Scientist: The target is the FHA domain-containing protein FhaB/FipA from Microbacteriaceae: ADREGRGVTGASAATAPVTPRPSRSADAPARNDTRGDTRPAGPQQATRDSVSRIVITSGPKAGLELPLTGEPLTIGRSSESGLVIRDDYTSSHHARLLLWGEQWMLQDLDSTNGTWHDGARVATPVPVRIGAPIKVGATTFELRK

The starting minibinder is: QNYRFRKILREMRKELIKRAKEELPGVSEKRIREFVEENLLELARKFGLKDGMRPKQREAAIVAFIYLAGQKLQ

In silico complex, binder last:
Amino acid sequence: ADREGRGVTGASAATAPVTPRPSRSADAPARNDTRGDTRPAGPQQATRDSVSRIVITSGPKAGLELPLTGEPLTIGRSSESGLVIRDDYTSSHHARLLLWGEQWMLQDLDSTNGTWHDGARVATPVPVRIGAPIKVGATTFELRK
Amino acid sequence: QNYRFRKILREMRKELIKRAKEELPGVSEKRIREFVEENLLELARKFGLKDGMRPKQREAAIVAFIYLAGQKLQ
Repeated sequence: ADREGRGVTGASAATAPVTPRPSRSADAPARNDTRGDTRPAGPQQATRDSVSRIVITSGPKAGLELPLTGEPLTIGRSSESGLVIRDDYTSSHHARLLLWGEQWMLQDLDSTNGTWHDGARVATPVPVRIGAPIKVGATTFELRK
Repeated sequence: QNYRFRKILREMRKELIKRAKEELPGVSEKRIREFVEENLLELARKFGLKDGMRPKQREAAIVAFIYLAGQKLQ
């Protein structure tokens, strides 16, 4: 029971403590990284060279893929968006992806319902990890190689 | 020559130095200042600060900058 969005209490399995400041990880209890600042080890960062496309994994457009060209890509209900998501929970100008340094960053554009990365709400720009689910409205997508 | 943009750059420089000193206490001020100078212009372009700077845009730029500085300077 390890697949729920983390932003909402989806009590699925044994409730490991939600990652407080010092520790995290429910199931692979890799307790070694529970102290101090823990950028989660492991999943590779989504960089210019490590990802090339967006893959929609759930929602009305599931299966759609778009290339990442390196230019900023807007996400929203507006037809001018680089990724158009037309559902009732998506703002016209909801979020965007942009390269900063070589790192893909995800930025919420003051959306009504929020943008979520790997189960956490995006309040300020965050680095994107390869394969981490991003939720906008009723659509989930991720960056892949 | 956009003098308004130059004023924005000066204000951002001061904010970035201040914020980086607070958030990256193990990094010398000299290294912080050098990193700011190396990245200020591109940061301002990427976060759309050329024609003005709304508070949310400013905060977004600062957070993105601190993230990169933390990766490169720590």

Colleague: Every structure and binding outcome here is predicted rather than measured.

Scientist: Tighter or looser binding after mutating the binder's glutamine 57 to tyrosine?

Colleague: Looser, by prediction. Gln57, on helix 4, has no steady contact with the target, and the tyrosine variant cannot be placed reliably, so contacts don't explain the loss. The starting design remains our reference.

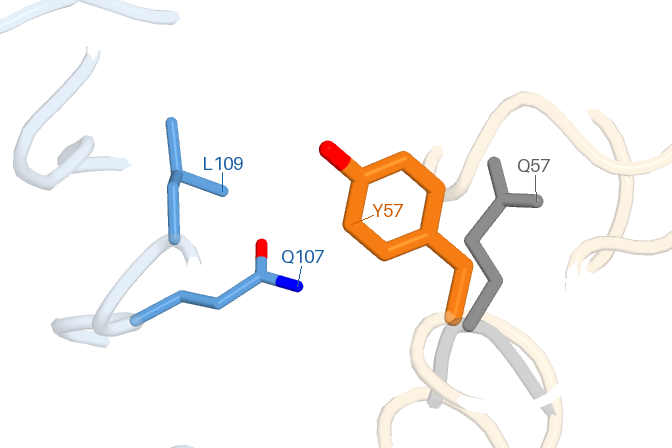
Glutamine 57 to tyrosine near target Gln107 and Leu109, with the old side chain gray, the new one orange and target residues blue. Dashes in these pictures mark polar contacts in a single prediction; the discussion ignores those that don't recur across predictions.

Scientist: Would you expect glycine 52 to leucine, glutamine 57 to tyrosine and alanine 60 to glutamine together to loosen the binder's hold?

Colleague: No, the predicted hold tightens greatly, and this becomes the reference. Ala60 only rested against target Pro125. Gln60 keeps that contact, lies against target Gln107, and hydrogen-bonds to both Gln107 and the Asp108 backbone. Tyr57 now meets target Leu109 and hydrogen-bonds to its backbone, while position 52 stays unengaged. Elsewhere, binder Asp51 gains a salt bridge to target Arg96 and binder Phe65 reaches target Trp100, though binder Lys46 lets go of target Arg96 and Leu98. Since Tyr57 alone hurts, Gln60 is a plausible contributor, but its effect isn't isolated.

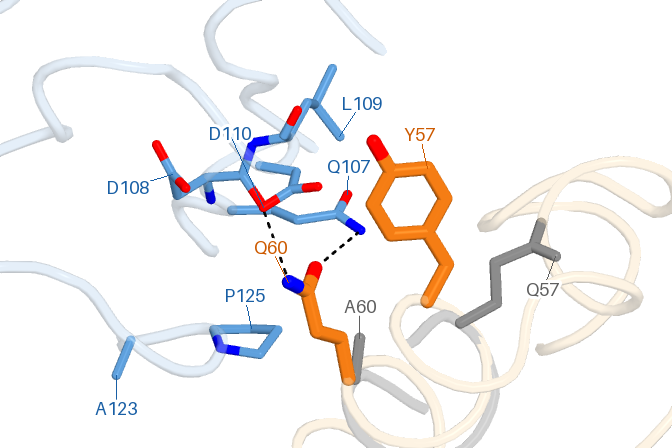
Alanine 60 to glutamine and glutamine 57 to tyrosine, with target Gln107, Asp108, Leu109 and Pro125.

Scientist: Does combining glutamate 42 to valine, glutamine 60 to lysine and valine 63 to methionine improve recognition of the target?

Colleague: No, predicted recognition worsens sharply, with no dependable complex. In the reference, binder Glu42 lies against target Trp100, and binder Val63 against target Thr124 and Pro125. Lysine's side chain cannot accept a hydrogen bond as glutamine's can, but any of the three mutations could be responsible.

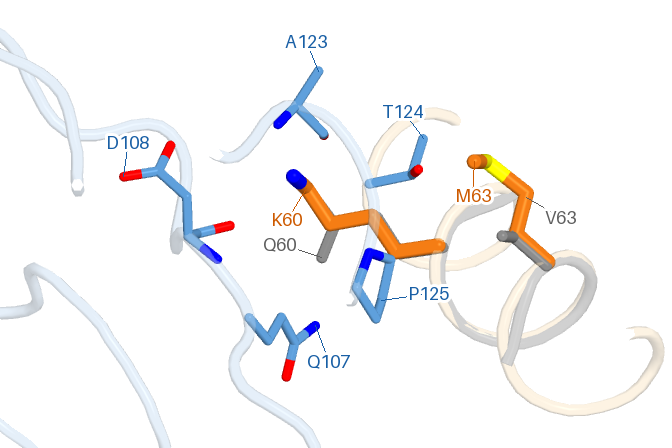
Glutamine 60 to lysine and valine 63 to methionine, with target Gln107, Thr124 and Pro125.

Scientist: True or false: the lysine 46 to phenylalanine variant binds less tightly than the reference.

Colleague: True, it is predicted to bind far less tightly, and its placement becomes uncertain. Lys46, on binder helix 2, hydrogen-bonds to the backbone of target Leu99. A phenyl ring has no donor, which may explain the loss.

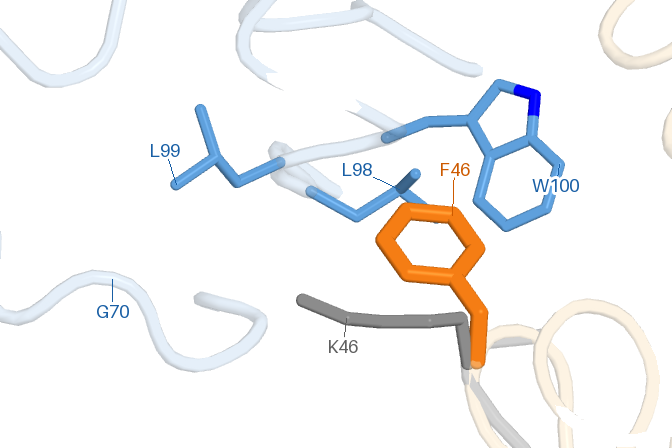
Lysine 46 to phenylalanine, with target Gly70, Leu99 and Trp100.

Scientist: Quick sanity check on lysine 46 to arginine, arginine 54 to methionine and glutamine 60 to lysine: gain, loss, or wash?

Colleague: A large predicted loss, with no clear binding mode. The binder's Arg54 sits in a loop without lasting target contact, so suspicion falls on replacing its hydrogen-bonding Lys46 and Gln60. Whether arginine alone would serve at 46 stays open.

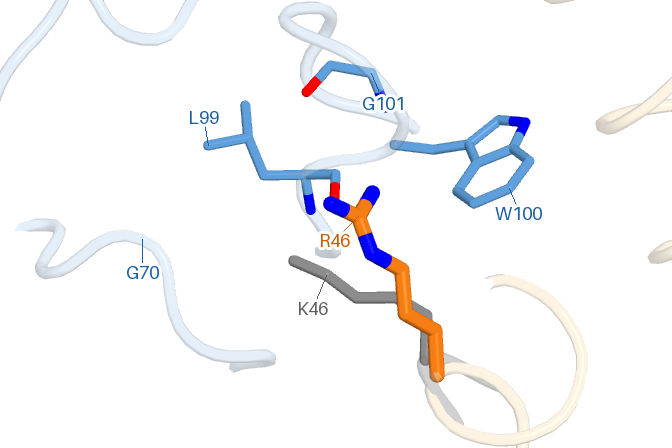
Lysine 46 to arginine, with target Gly70, Leu99 and Trp100.

Scientist: Tighter or looser after glutamate 42 to serine plus glutamine 71 to glycine?

Colleague: Much looser in the prediction, which finds no convincing fit. Serine may be too short to reach target Trp100 as Glu42 does. Binder Gln71 only grazes target Gln45, but glycine there could destabilize helix 4.

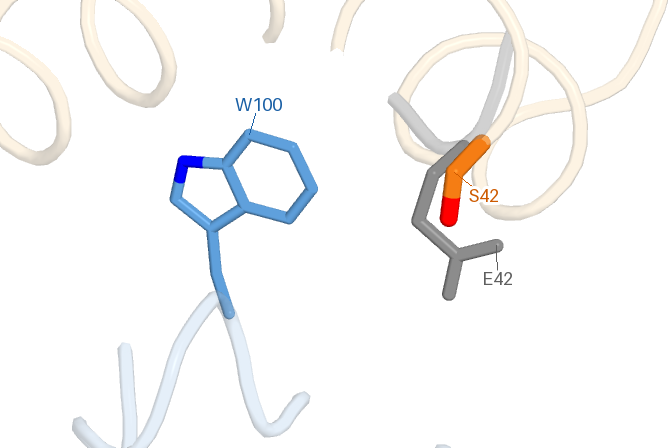
Glutamate 42 to serine, with target Trp100.

Scientist: Would you expect alanine 64 to serine to loosen the hold?

Colleague: Yes, the modelled hold loosens greatly, leaving no trustworthy pose. Ala64, on binder helix 4, sits against target Pro125 and hydrogen-bonds through its backbone to target Trp100. Serine has the same backbone, so the likely trouble is a hydroxyl entering a snug, nonpolar spot.

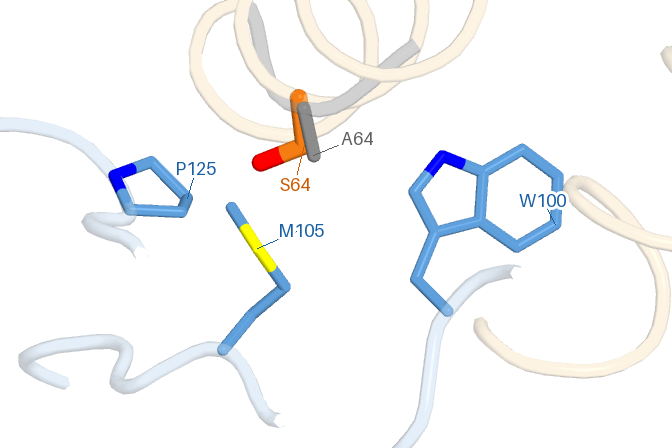
Alanine 64 to serine, with target Trp100, Met105 and Pro125.

Scientist: Does phenylalanine 5 to glutamate with tyrosine 57 to aspartate improve recognition?

Colleague: No, computed recognition is far worse, and the binder isn't reliably docked. Its Phe5, on helix 1, has no regular target partner, whereas its Tyr57 engages target Leu109. A short, charged aspartate probably suits that leucine poorly, though the two mutations aren't separated here.

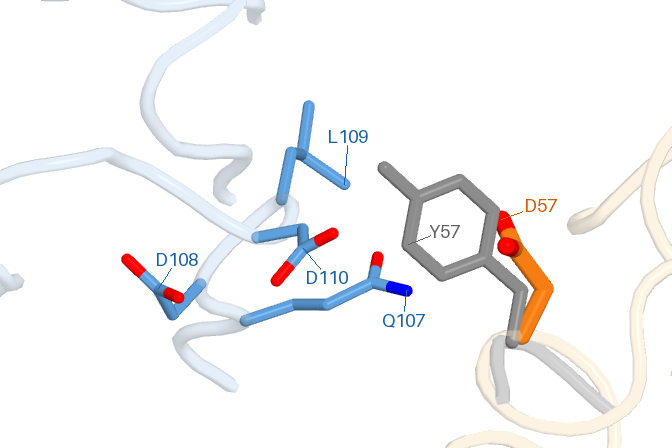
Tyrosine 57 to aspartate, with target Leu109 and Asp110.

Scientist: True or false: the variant with arginine 4 to tyrosine and phenylalanine 5 to glutamate binds less tightly than the reference.

Colleague: False; it is predicted to bind more tightly and becomes the reference. Neither helix 1 position holds onto the target before or after, so contacts don't explain the gain. Glu5 being acceptable here suggests that Asp57 drives the previous loss.

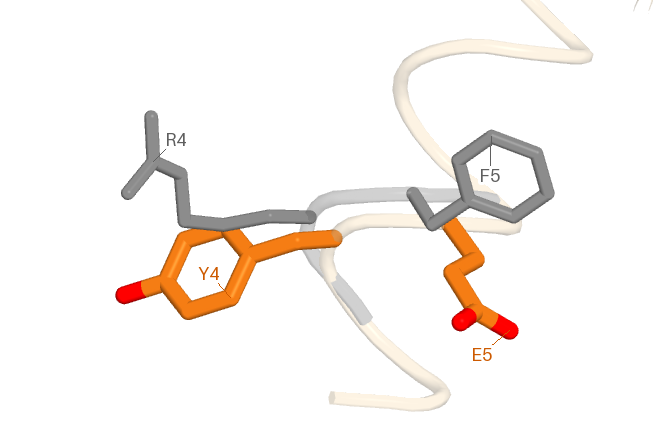
Arginine 4 to tyrosine and phenylalanine 5 to glutamate, with no target residue close enough to draw.

Scientist: Aspartate 51 to serine with tyrosine 67 to proline: gain, loss, or wash?

Colleague: A heavy predicted loss, without a credible complex. Serine lacks the charge for binder Asp51's salt bridge to target Arg96. Proline removes the ring that meets target Pro127 and may also kink helix 4. Either could be enough.

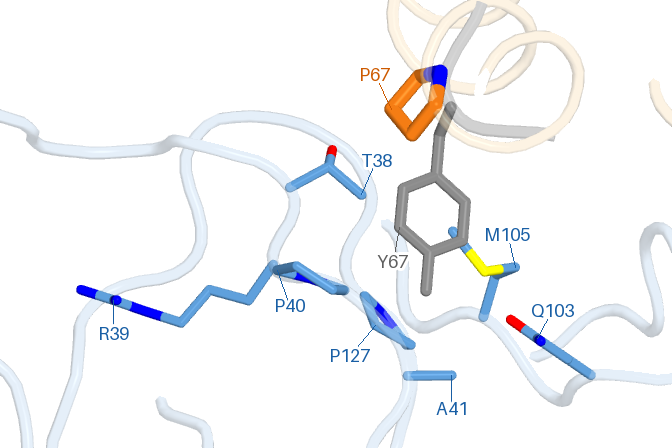
Tyrosine 67 to proline, with target Gln103, Met105 and Pro127.

Scientist: Tighter or looser after glutamate 42 to phenylalanine, lysine 46 to tryptophan and leucine 68 to tyrosine?

Colleague: Far looser, as modelled, with no settled arrangement. In this reference, binder Lys46 hydrogen-bonds to the backbones of target Gly70 and Leu99, while binder Glu42 and Leu68 both touch target Trp100. Three bulky aromatics may crowd that patch and disrupt the lysine's bonds.

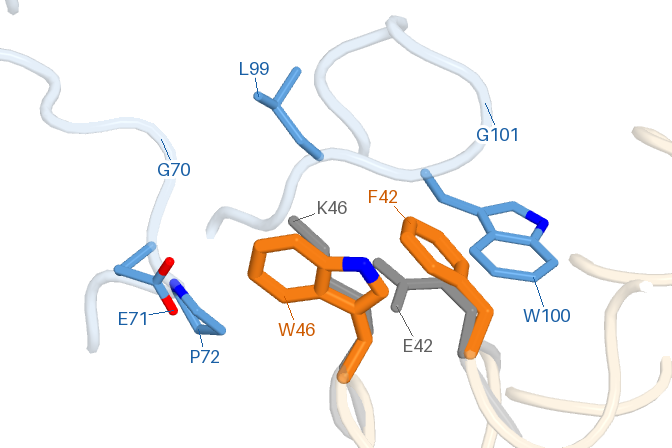
Lysine 46 to tryptophan and glutamate 42 to phenylalanine, with target Gly70, Leu99 and Trp100.

Scientist: Would you expect glutamine 60 to methionine plus alanine 64 to isoleucine to loosen the hold?

Colleague: Yes, the predicted hold is far weaker and the pose unreliable. Methionine lacks the amide that bonds to target Gln107 and Asp108, and branched isoleucine may not fit beside target Pro125. Their shares of the damage are unknown.

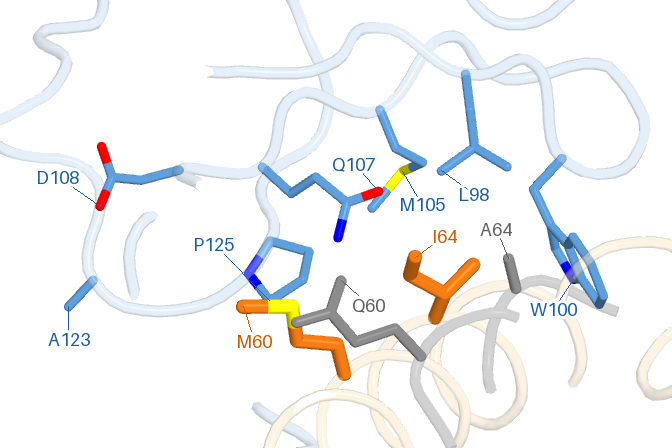
Glutamine 60 to methionine and alanine 64 to isoleucine, with target Trp100, Gln107, Asp108 and Pro125.

Scientist: Does glutamine 60 to asparagine improve recognition?

Colleague: No, predicted recognition worsens greatly. Asn60 still touches target Gln107 and Pro125 and bonds to the Asp108 backbone, and binder Val63 gains contact with Pro125. What disappears is the hydrogen bond to Gln107. Asparagine carries the same amide on a chain one carbon shorter, so reach appears to matter.

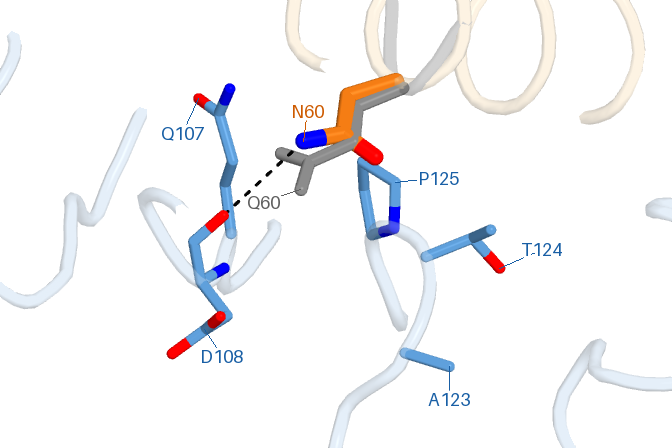
Glutamine 60 to asparagine, with target Gln107, Asp108 and Pro125.

Scientist: True or false: the variant with asparagine 39 to leucine and tyrosine 57 to tryptophan binds less tightly than the reference.

Colleague: True, far less tightly by prediction, with no secure placement. Binder Asn39, on helix 2, merely brushes target Trp100, while binder Tyr57 leans on target Leu109. The larger indole may fit poorly there, but the new leucine could also be at fault.

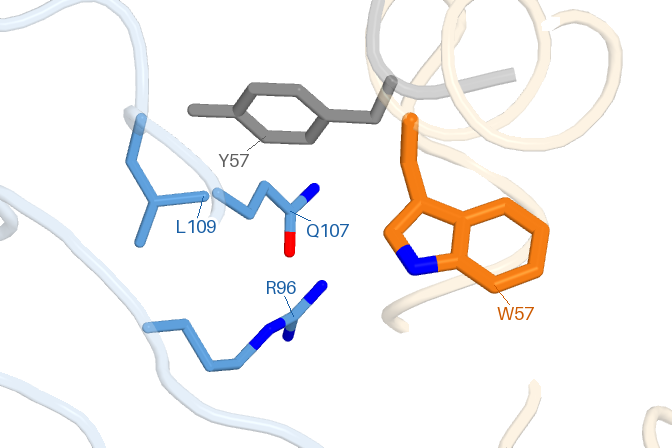
Tyrosine 57 to tryptophan, with target Arg96, Gln107 and Leu109.

Scientist: Quick check on glutamate 42 to glutamine: gain, loss, or wash?

Colleague: A large computed loss, and the complex becomes doubtful. Glutamine is nearly the same size and should be able to lie against target Trp100, so that contact doesn't explain it. The negative charge may matter, although Glu42 shows no salt bridge to the target.

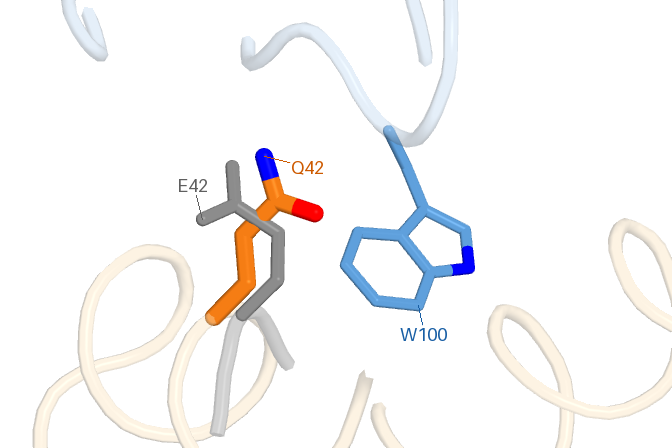
Glutamate 42 to glutamine, with target Trp100.

Scientist: Tighter or looser after phenylalanine 65 to tryptophan?

Colleague: Much looser, the prediction says, with no well-defined pose. Phe65, on binder helix 4, nestles against target Trp100. Tryptophan is also aromatic, so its extra bulk or different shape is the likelier problem.

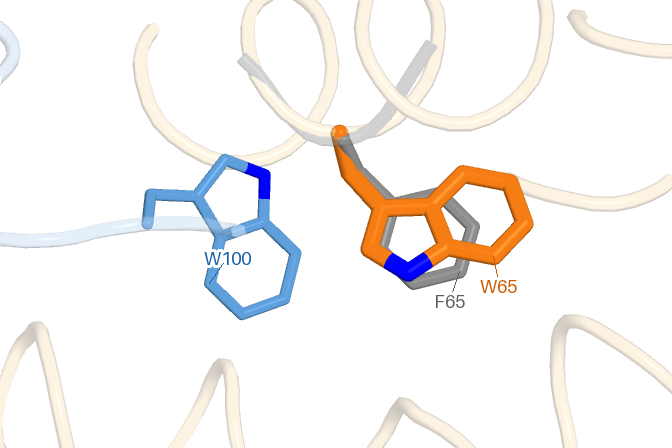
Phenylalanine 65 to tryptophan, with target Trp100.

Scientist: Would you expect leucine 49 to tyrosine to loosen the hold?

Colleague: No, it tightens the predicted hold, and this variant becomes the reference. Neither side chain at this helix 3 position makes persistent target contact. The effect may be indirect, perhaps through the binder's own packing.

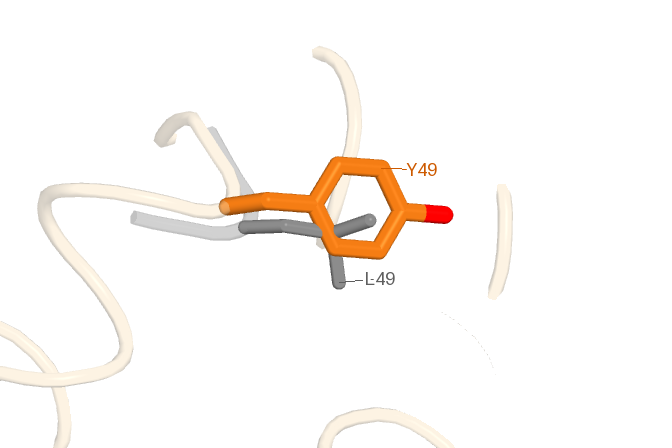
Leucine 49 to tyrosine, with no target residue close enough to draw.

Scientist: Does alanine 20 to leucine improve recognition?

Colleague: No; predicted recognition is about the same, so the reference keeps Ala20. This helix 1 position has no steady target contact with either residue.

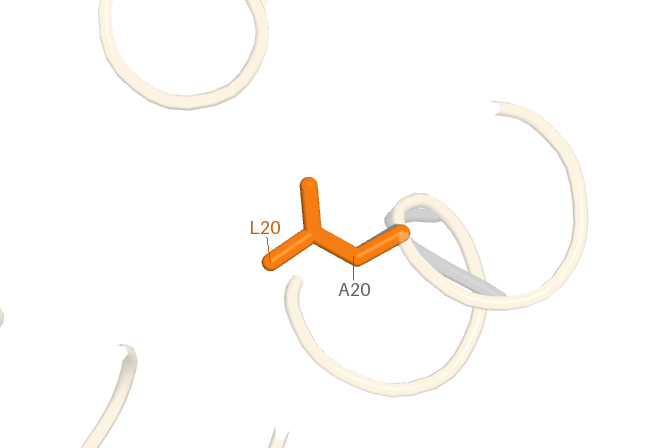
Alanine 20 to leucine, with no target residue close enough to draw.

Scientist: Which design comes out best overall?

Colleague: The one carrying Tyr4, Glu5, Tyr49, Leu52, Tyr57 and Gln60, predicted to bind far better than the start through a confidently modelled interface: QNYYERKILREMRKELIKRAKEELPGVSEKRIREFVEENLLELARKFGYKDLMRPKYREQAIVAFIYLAGQKLQ

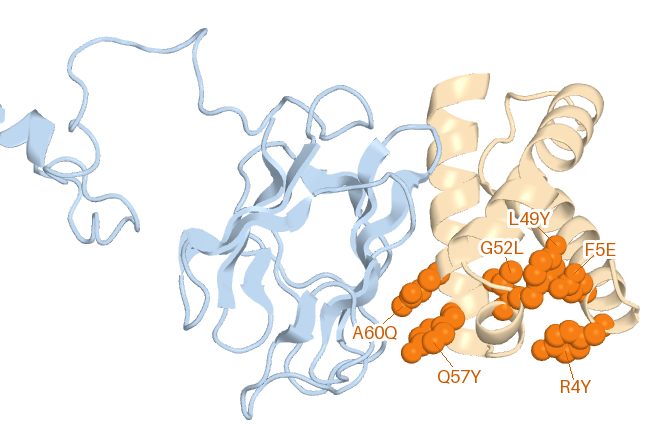
The whole final complex, target pale blue and binder pale orange, with side chains that differ from the start as orange spheres.

Scientist: So what does this target want from a binder?

Colleague: The predictions favor glutamine at binder position 60, long enough to hydrogen-bond to both target Gln107 and the Asp108 backbone, accompanied by tyrosine at 57 against target Leu109. Around the target's Trp100, they favor binder Glu42, Leu43, Phe65 and Leu68, with a small, nonpolar alanine at 64. Binder Lys46 supplies a flexible donor to the backbones of target Gly70 and Leu99.

Binder Arg45, Asp51 and Lys56 form modelled salt bridges with target Glu71, Arg96 and Asp110, respectively, and binder Phe47, Val63 and Tyr67 add packing, though none of these is tested alone. Positions outside the interface can help too.

The predictions disfavor shortening binder residue 60, neutralizing 42, adding a hydroxyl at 64, enlarging the ring at 65 or putting an aromatic at 46. Even conservative mutations at this interface can carry a large predicted cost.